Researcher: The target is a Roadblock/LAMTOR2 domain-containing protein from Gemmatimonadota. Its site spans a strand, neighboring helices and loops, and the binder is an 83-residue miniprotein.

Target: MTPPVSESARTLFATAIGEAEQTALLLDSSGAPLAGSYIDHRGRDISDEIGAALSGVSTEVSRSMRLLSIGRWTAVVVETDAATIALAPAAEDAVVLLASSSTVPLGLVRRVLTRSVALAINWMRGRV

Starting binder: EEDVREELEEVLREFGFPRIRFTFVGSDDGKRKPIKVFHFTIDSHMSVEEIVDRIFRFISKPIAKALAKLLKVLRIIREDEED

Modelled complex:
């Protein structure tokens, strides 16, 4: 049972995404959605299901980065023929997830991810 | 460990992704450059056994856990598209 995400929080990433075929979520360390939304083609909000899959992901990515000797993680990008997903850390072990159509160029995916992280950090700062 | 292996095998069997590329991007503490990158690719020509074996023999448990989580998200997204 997660608290409802406010309407303004649901649209937090709209300016970063613009017209791109992308969706963004801000998840806390346990995977609970804090902002953004993922609405499926049936109109259902599946943000909780996506977040649950990513519970603890920041910890596992950080450990992976240390084992690979590539420092502190700044992004993880997963590319397939259908979709690209990207993750980046925000404040307080929160994570930004960006899901994108595979038709969106990776440069745009990375720029939108960067903008989304900035929005998330600023939003998290303001809510205290 | 056995739970993570089984989880990864299950997710991989359910997906018929022809190719998945993972890119891990990091940086040294307190530095903006250089950016460090690690790439890992799963190919449709690899069996599930080959993929899992490669992950556990050459990479590590935390990476396997991270990959499993990412693959689950891809499964969720893919199921949405199939409808």
């Amino acid at each position: 049972m997660t608290p409802p995400v406010s309407e303004s929080a649901r649209t937090l990433f709209a300016t970063a995404i613009g017209e791109a075929e992308q969706t963004a979520l801000l998840l806390d360390s346990s995977g609970a959605p804090l902002a953004g939304s993922y609405i499926d083609h049936r109109g259902r909000d599946i943000s909780d299901e996506i977040g649950a899959a990513l519970s603890g992901v920041s910890t596992e990515v950080s450990r992976s980065m240390r084992l690979l000797s590539i420092g502190r993680w700044t992004a993880v990008v997963v590319e397939t023929d259908a979709a690209t997903i990207a993750l980046a850390p925000a404040a307080e072990d929160a994570v930004v997830l960006l899901a994108s159509s595979s038709t969106v160029p990776l440069g745009l995916v990375r720029r939108v991810l960067t903008r989304s992280v900035a929005l998330a950090i600023n939003w998290m700062r303001g809510r205290v | 460990e056995e739970d993570v292996r089984e989880e990864l095998e299950e997710v991989l069997r359910e997906f018929g992704f022809p190719r998945i590329r993972f890119t891990f991007v990091g940086s040294d503490d307190g530095k903006r450059k250089p950016i460090k990158v690690f790439h890992f690719t799963i190919d449709s020509h690899m069996s599930v056994e080959e993929i899992v074996d490669r992950i556990f023999r050459f990479i590590s448990k935390p990476i396997a856990k991270a990959l499993a989580k990412l693959l689950k998200v891809l499964r969720i997204i893919r199921e949405d598209e199939e409808d």

Modeller: Every structure and outcome here is predicted, and nothing rests on binding measurements. Each step mutates the reference, the best binder so far.

Researcher: What do Arg19His and Phe22Tyr do in the first strand?

Modeller: The pair ranks far lower. Originally Arg19 grazes target Glu79, Thr80 and Asp81, and Phe22 rests against target Val78. A hydroxyl might suit that greasy spot poorly, but the variant cannot be placed reliably, so the cause is uncertain.

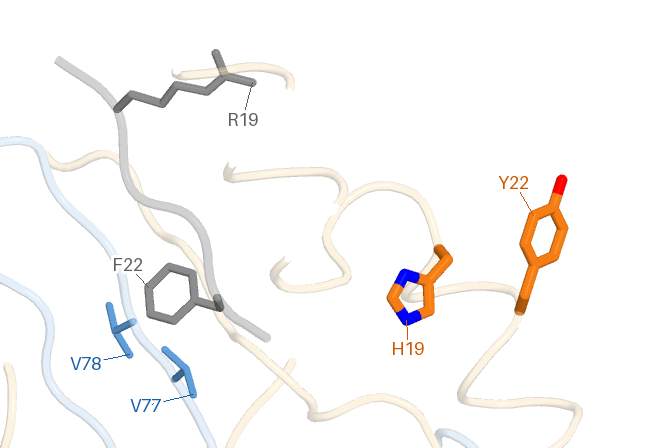
Arg19His and Phe22Tyr overlaid on the earlier pose near target Val77 and Val78, with old side chains gray, new ones orange and target residues blue. These views use one predicted model apiece and draw its polar contacts as dashes; the text follows the consensus of the predictions, so the two can differ.

Researcher: And Val25Ile, in the same strand?

Modeller: It ranks about level. Either residue pairs its backbone with target Thr74 and Ala75 and lies against Ala75, although isoleucine loses one hydrogen bond to Thr74.

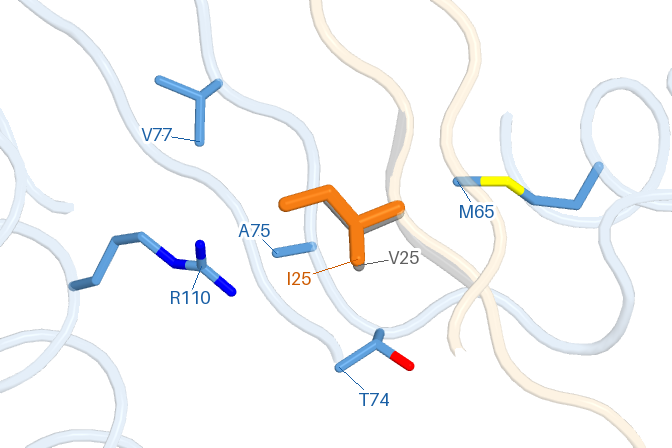
Val25Ile with target Thr74, Ala75 and Arg110.

Researcher: What about Thr23Arg with Pro62Ile?

Modeller: The calculation heavily disfavors them. In the reference, Thr23 pairs with the backbone of target Val77, while Pro62, in the third helix, touches target Arg63 and Leu67 and hydrogen-bonds to Ser64. The variant has no dependable pose to explain the drop.

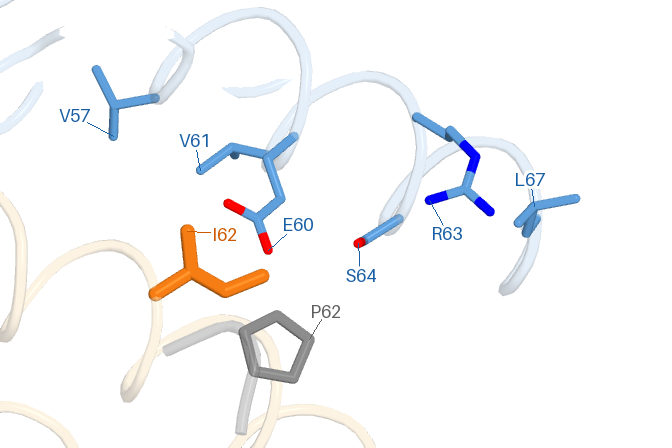
Pro62Ile with target Arg63, Ser64 and Leu67.

Researcher: How does Asp29Glu fare?

Modeller: The ranking hardly moves. Both acids form a salt bridge from this loop to target Arg72, so the extra length seems immaterial.

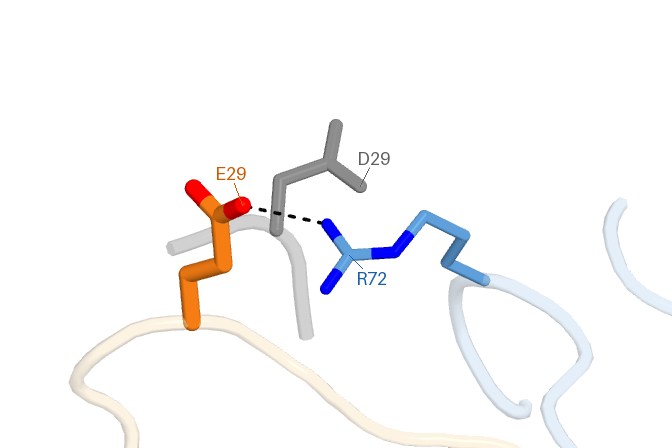
Asp29Glu with target Arg72.

Researcher: What about Ala66Gly and Ile76Val in the third helix?

Modeller: The modelled interaction gets weaker. Glycine gives up alanine's contact with target Glu60, and valine only brushes target Glu49 and Ile50, where isoleucine sits snugly. Either loss could matter, as could glycine's tendency to loosen helices.

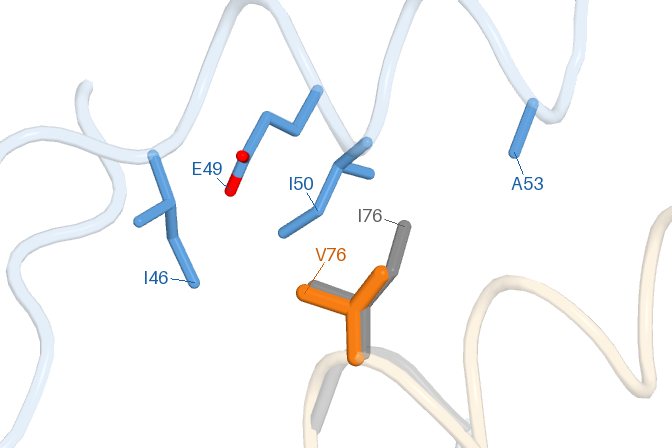
Ile76Val with target Glu49 and Ile50.

Researcher: And Arg78Tyr, further along?

Modeller: It is about equal by the score. Arginine has no lasting partner on the target, whereas tyrosine hydrogen-bonds to target Thr80 and touches Ala82. Extra contacts need not bring a gain.

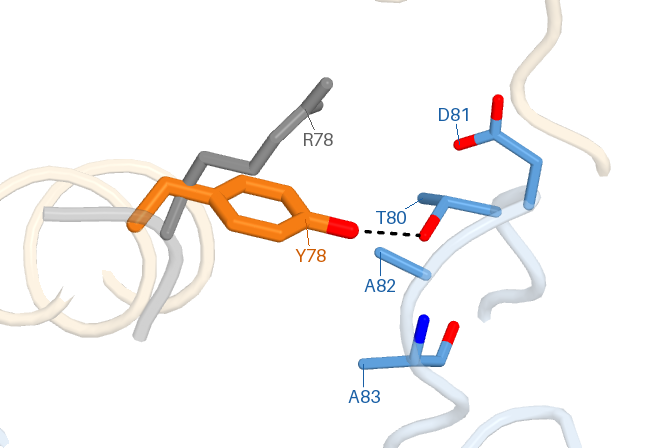
Arg78Tyr with target Thr80 and Ala82.

Researcher: What follows from Ala66Val with Asp80Ala?

Modeller: This pair ranks higher and becomes the reference. Val66 keeps the contact with target Glu60 and reaches Val61. Ala80 sheds some hydrogen bonds to target His41, keeping its backbone one, and removes a negative charge beside target Asp40. Binder Lys65 also gains a salt bridge to target Glu60. Fuller packing and reduced repulsion are both plausible, but their shares are unknown.

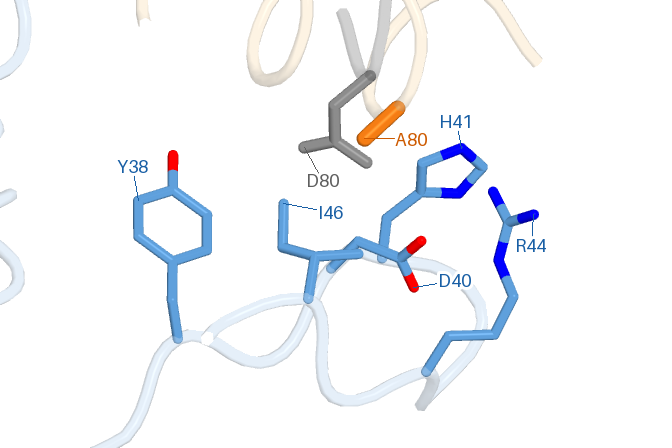
Asp80Ala with target Asp40 and His41.

Researcher: How about Pro18Met and Glu81Gly?

Modeller: They leave the ranking essentially unchanged. The loop proline skims target Asp81, while methionine settles against Thr80. Near the helix end, glutamate grazes target Tyr38 and His41, and glycine only His41. Both positions seem peripheral.

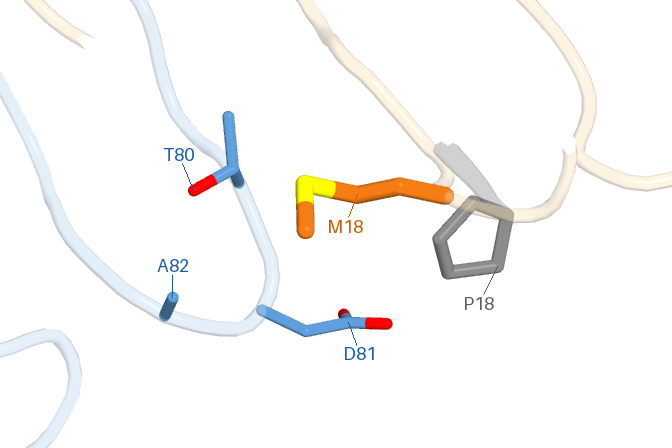
Pro18Met with target Thr80 and Asp81.

Researcher: And Thr23Phe with Ser27Ala?

Modeller: The calculation shows no real preference. Phe23 adds packing against target Val77, and the backbone bonds from strand position 23 to Val77 and loop position 27 to target Arg72 persist. Such bonds need no particular side chain, which may explain the tolerance.

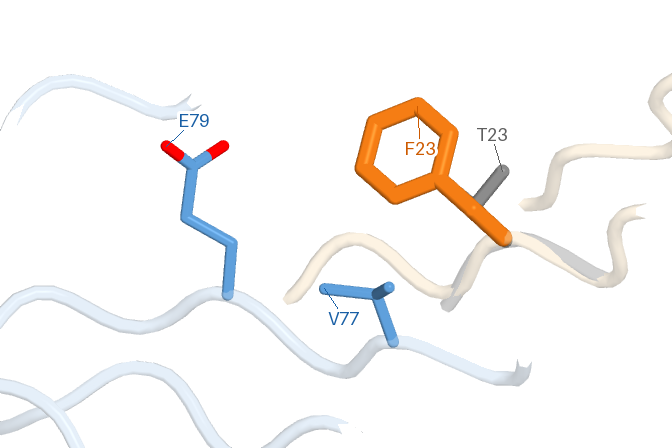
Thr23Phe with target Val77 and Glu79.

Researcher: What does Val66His do?

Modeller: It is inferior by the score. Histidine retains valine's contacts with target Glu60 and Val61 and adds hydrogen bonds to both and to Ser64. However, binder Phe24 and Phe38 lose target Leu68, and binder Pro62 loses target Arg63. The larger, polar ring may disturb nearby packing.

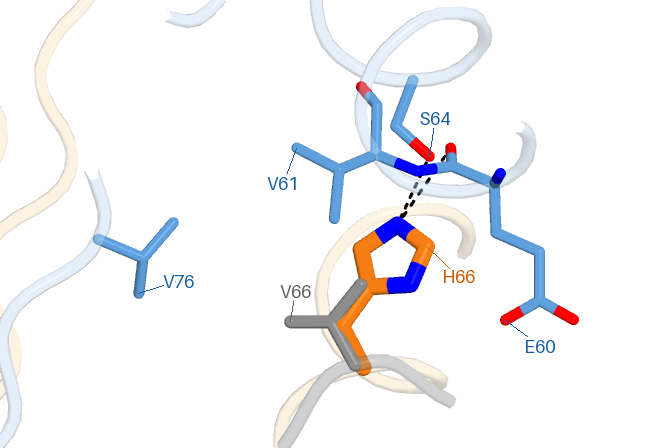
Val66His with target Glu60, Val61 and Ser64.

Researcher: What about Leu70Val and Leu74Ala in that helix?

Modeller: They rank much like the reference. Position 70 keeps target Val78 and trades Leu87 for Ile85. Leu74 lies against target Val78, Thr80 and Ile85, whereas alanine just skims Thr80 and Ala82. This hydrophobic patch apparently tolerates smaller nonpolar residues.

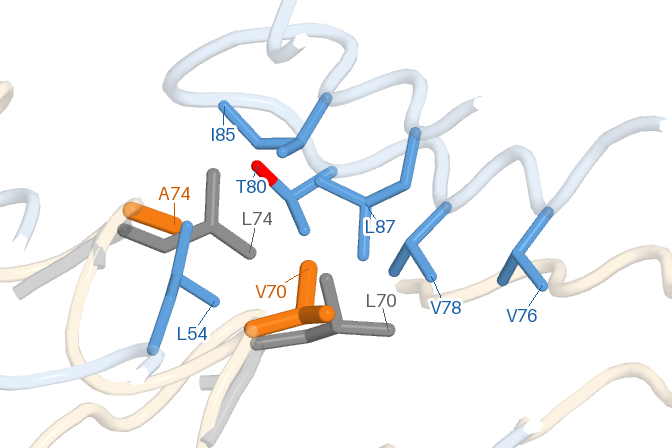
Leu70Val and Leu74Ala with target Val78, Thr80, Ile85 and Leu87.

Researcher: And Lys65Arg with Asp83Asn?

Modeller: The modelled interaction stays about as strong. Arg65 still touches target Glu60 but lacks lysine's salt bridge. At the binder's tip, Asn83 replaces a salt bridge to target Arg42 with a backbone hydrogen bond. Neither bridge looks essential.

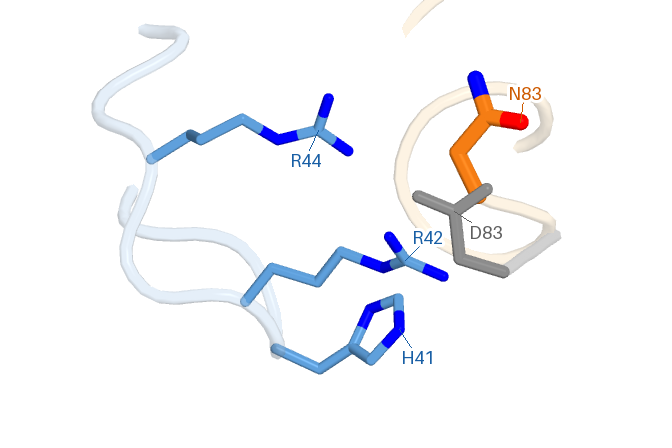
Asp83Asn with target His41, Arg42 and Arg44.

Researcher: How do Arg19Lys and Phe24Tyr compare?

Modeller: They come out roughly even with the reference. Lysine, like arginine, grazes target Glu79 through Asp81. Tyrosine preserves the ring's packing against target Met65, Leu68 and Val76 and adds a hydrogen bond to Ser64, which probably accommodates its hydroxyl.

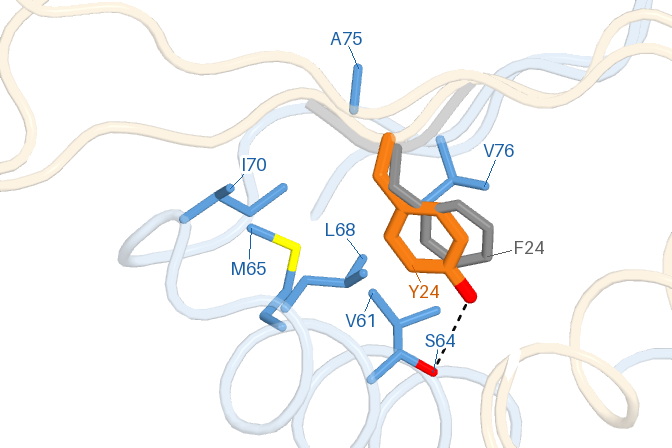
Phe24Tyr with target Ser64, Met65, Leu68 and Val76.

Researcher: What about Ser27Asp with Pro62Ile?

Modeller: The calculation disfavors them. Asp27 keeps the backbone pairing with target Arg72, and Ile62 still touches target Arg63 and Leu67, but binder positions 62 and 63 both lose their backbone hydrogen bonds to target Ser64. Proline may shape this stretch for those bonds. Both variants containing Ile62 rank lower, though neither isolates it.

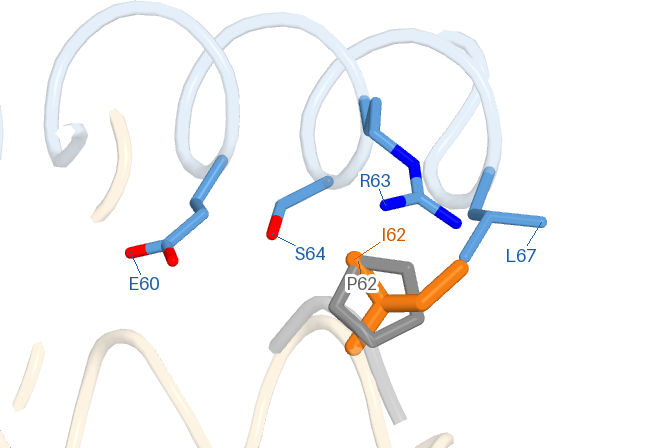
Pro62Ile with target Arg63, Ser64 and Leu67.

Researcher: And Ile20Met with Lys65Arg?

Modeller: There is little difference by the score. Methionine takes over the first strand's contact with target Thr80, and this time Arg65 retains the salt bridge to target Glu60. Both mutations conserve the chemistry.

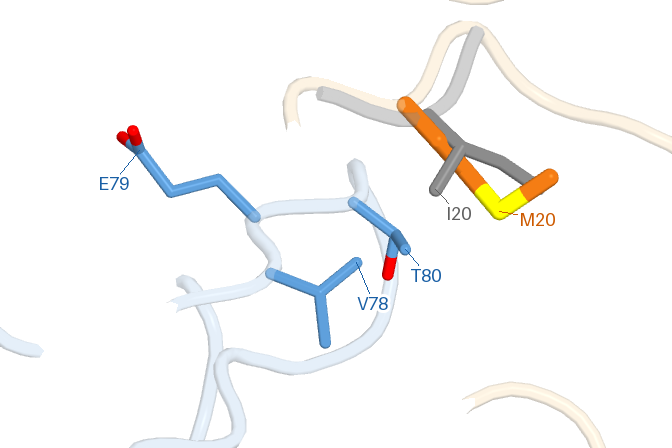
Ile20Met with target Val78, Glu79 and Thr80.

Researcher: What does Ile63Glu do in the third helix?

Modeller: The modelled interaction gets stronger, and this becomes the reference. Glutamate, like isoleucine, lies against target Ser64 and Leu68 and bonds to Ser64 through its backbone, so local contacts don't explain the gain. Elsewhere, binder Arg21, Phe22 and Phe24 pick up target Glu79, Val76 and Val61 respectively, while other contacts lapse, including binder Phe38 with target Leu68.

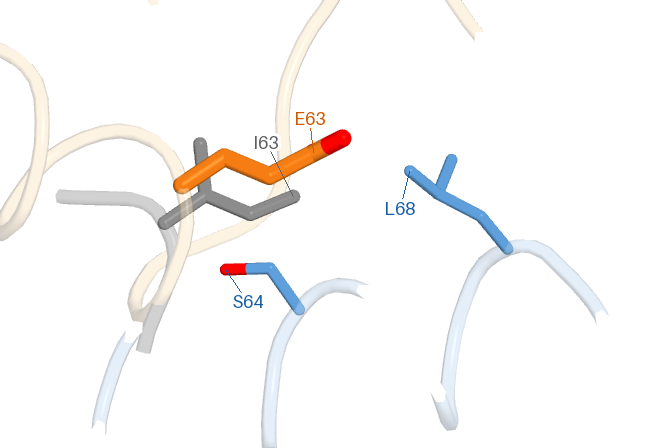
Ile63Glu with target Ser64 and Leu68.

Researcher: And Val25Ile on this reference?

Modeller: It ranks higher and is carried forward. Isoleucine keeps valine's hydrogen bonds to target Thr74 and Ala75, and now also reaches target Arg110. Binder Arg19 gains a salt bridge to target Asp81, and binder Ser27 a backbone bond to target Ile70. The same mutation was neutral earlier, so its benefit seems to depend on the surrounding sequence.

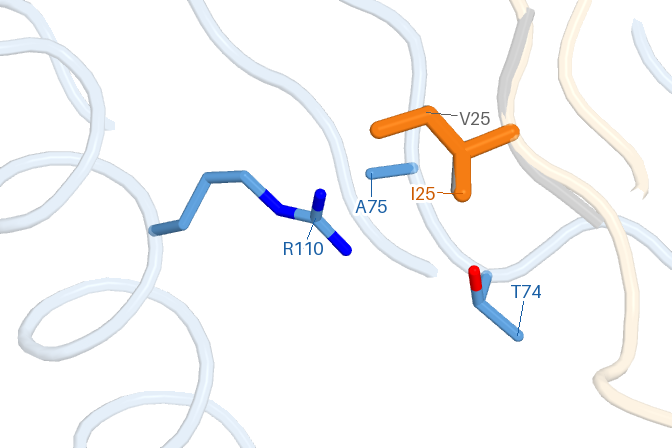
Val25Ile with target Thr74, Ala75 and Arg110.

Researcher: Which design comes out best overall?

Modeller: The one combining Val25Ile, Ile63Glu, Ala66Val and Asp80Ala. It ranks far higher than the start, with a confidently predicted interface.

Final binder: EEDVREELEEVLREFGFPRIRFTFIGSDDGKRKPIKVFHFTIDSHMSVEEIVDRIFRFISKPEAKVLAKLLKVLRIIREAEED

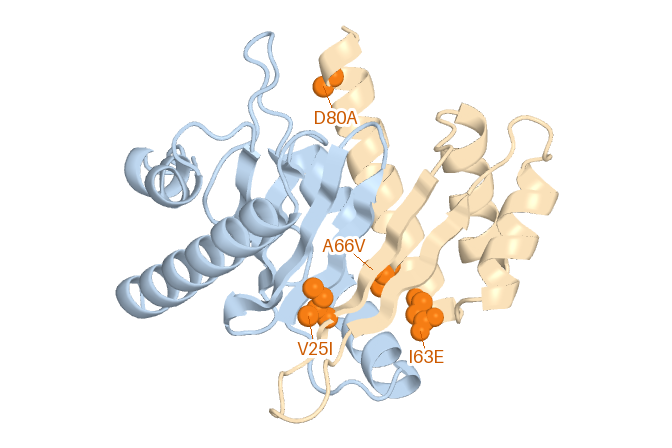
The final complex, with the target pale blue, the binder pale orange and side chains differing from the start as orange spheres.

Researcher: So what does this target want from a binder?

Modeller: The predictions favor a strand and a helix working together. Binder positions 21, 23, 25 and 27 pair their backbones along the target from Glu79 to Ile70. Aromatic rings at 22 and 24 cover hydrophobic surface, with tyrosine tolerated at 24, and isoleucine at 25 can reach target Arg110.

In the helix, they favor Pro62 and Glu63 beside target Ser64, and a compact nonpolar residue such as valine at 66. Nonpolar side chains at 70, 73, 74, 76 and 77 cover the surface around target Ile50, Val78, Ile85 and Tyr38. Uncharged alanine at 80 appears to suit target Asp40, though it only arrives together with Val66.

The calculations argue against histidine at 66 and against the pairs Arg19His with Phe22Tyr, Ala66Gly with Ile76Val, and Pro62Ile with either Thr23Arg or Ser27Asp. Extra hydrogen bonds alone do not reliably raise predicted affinity.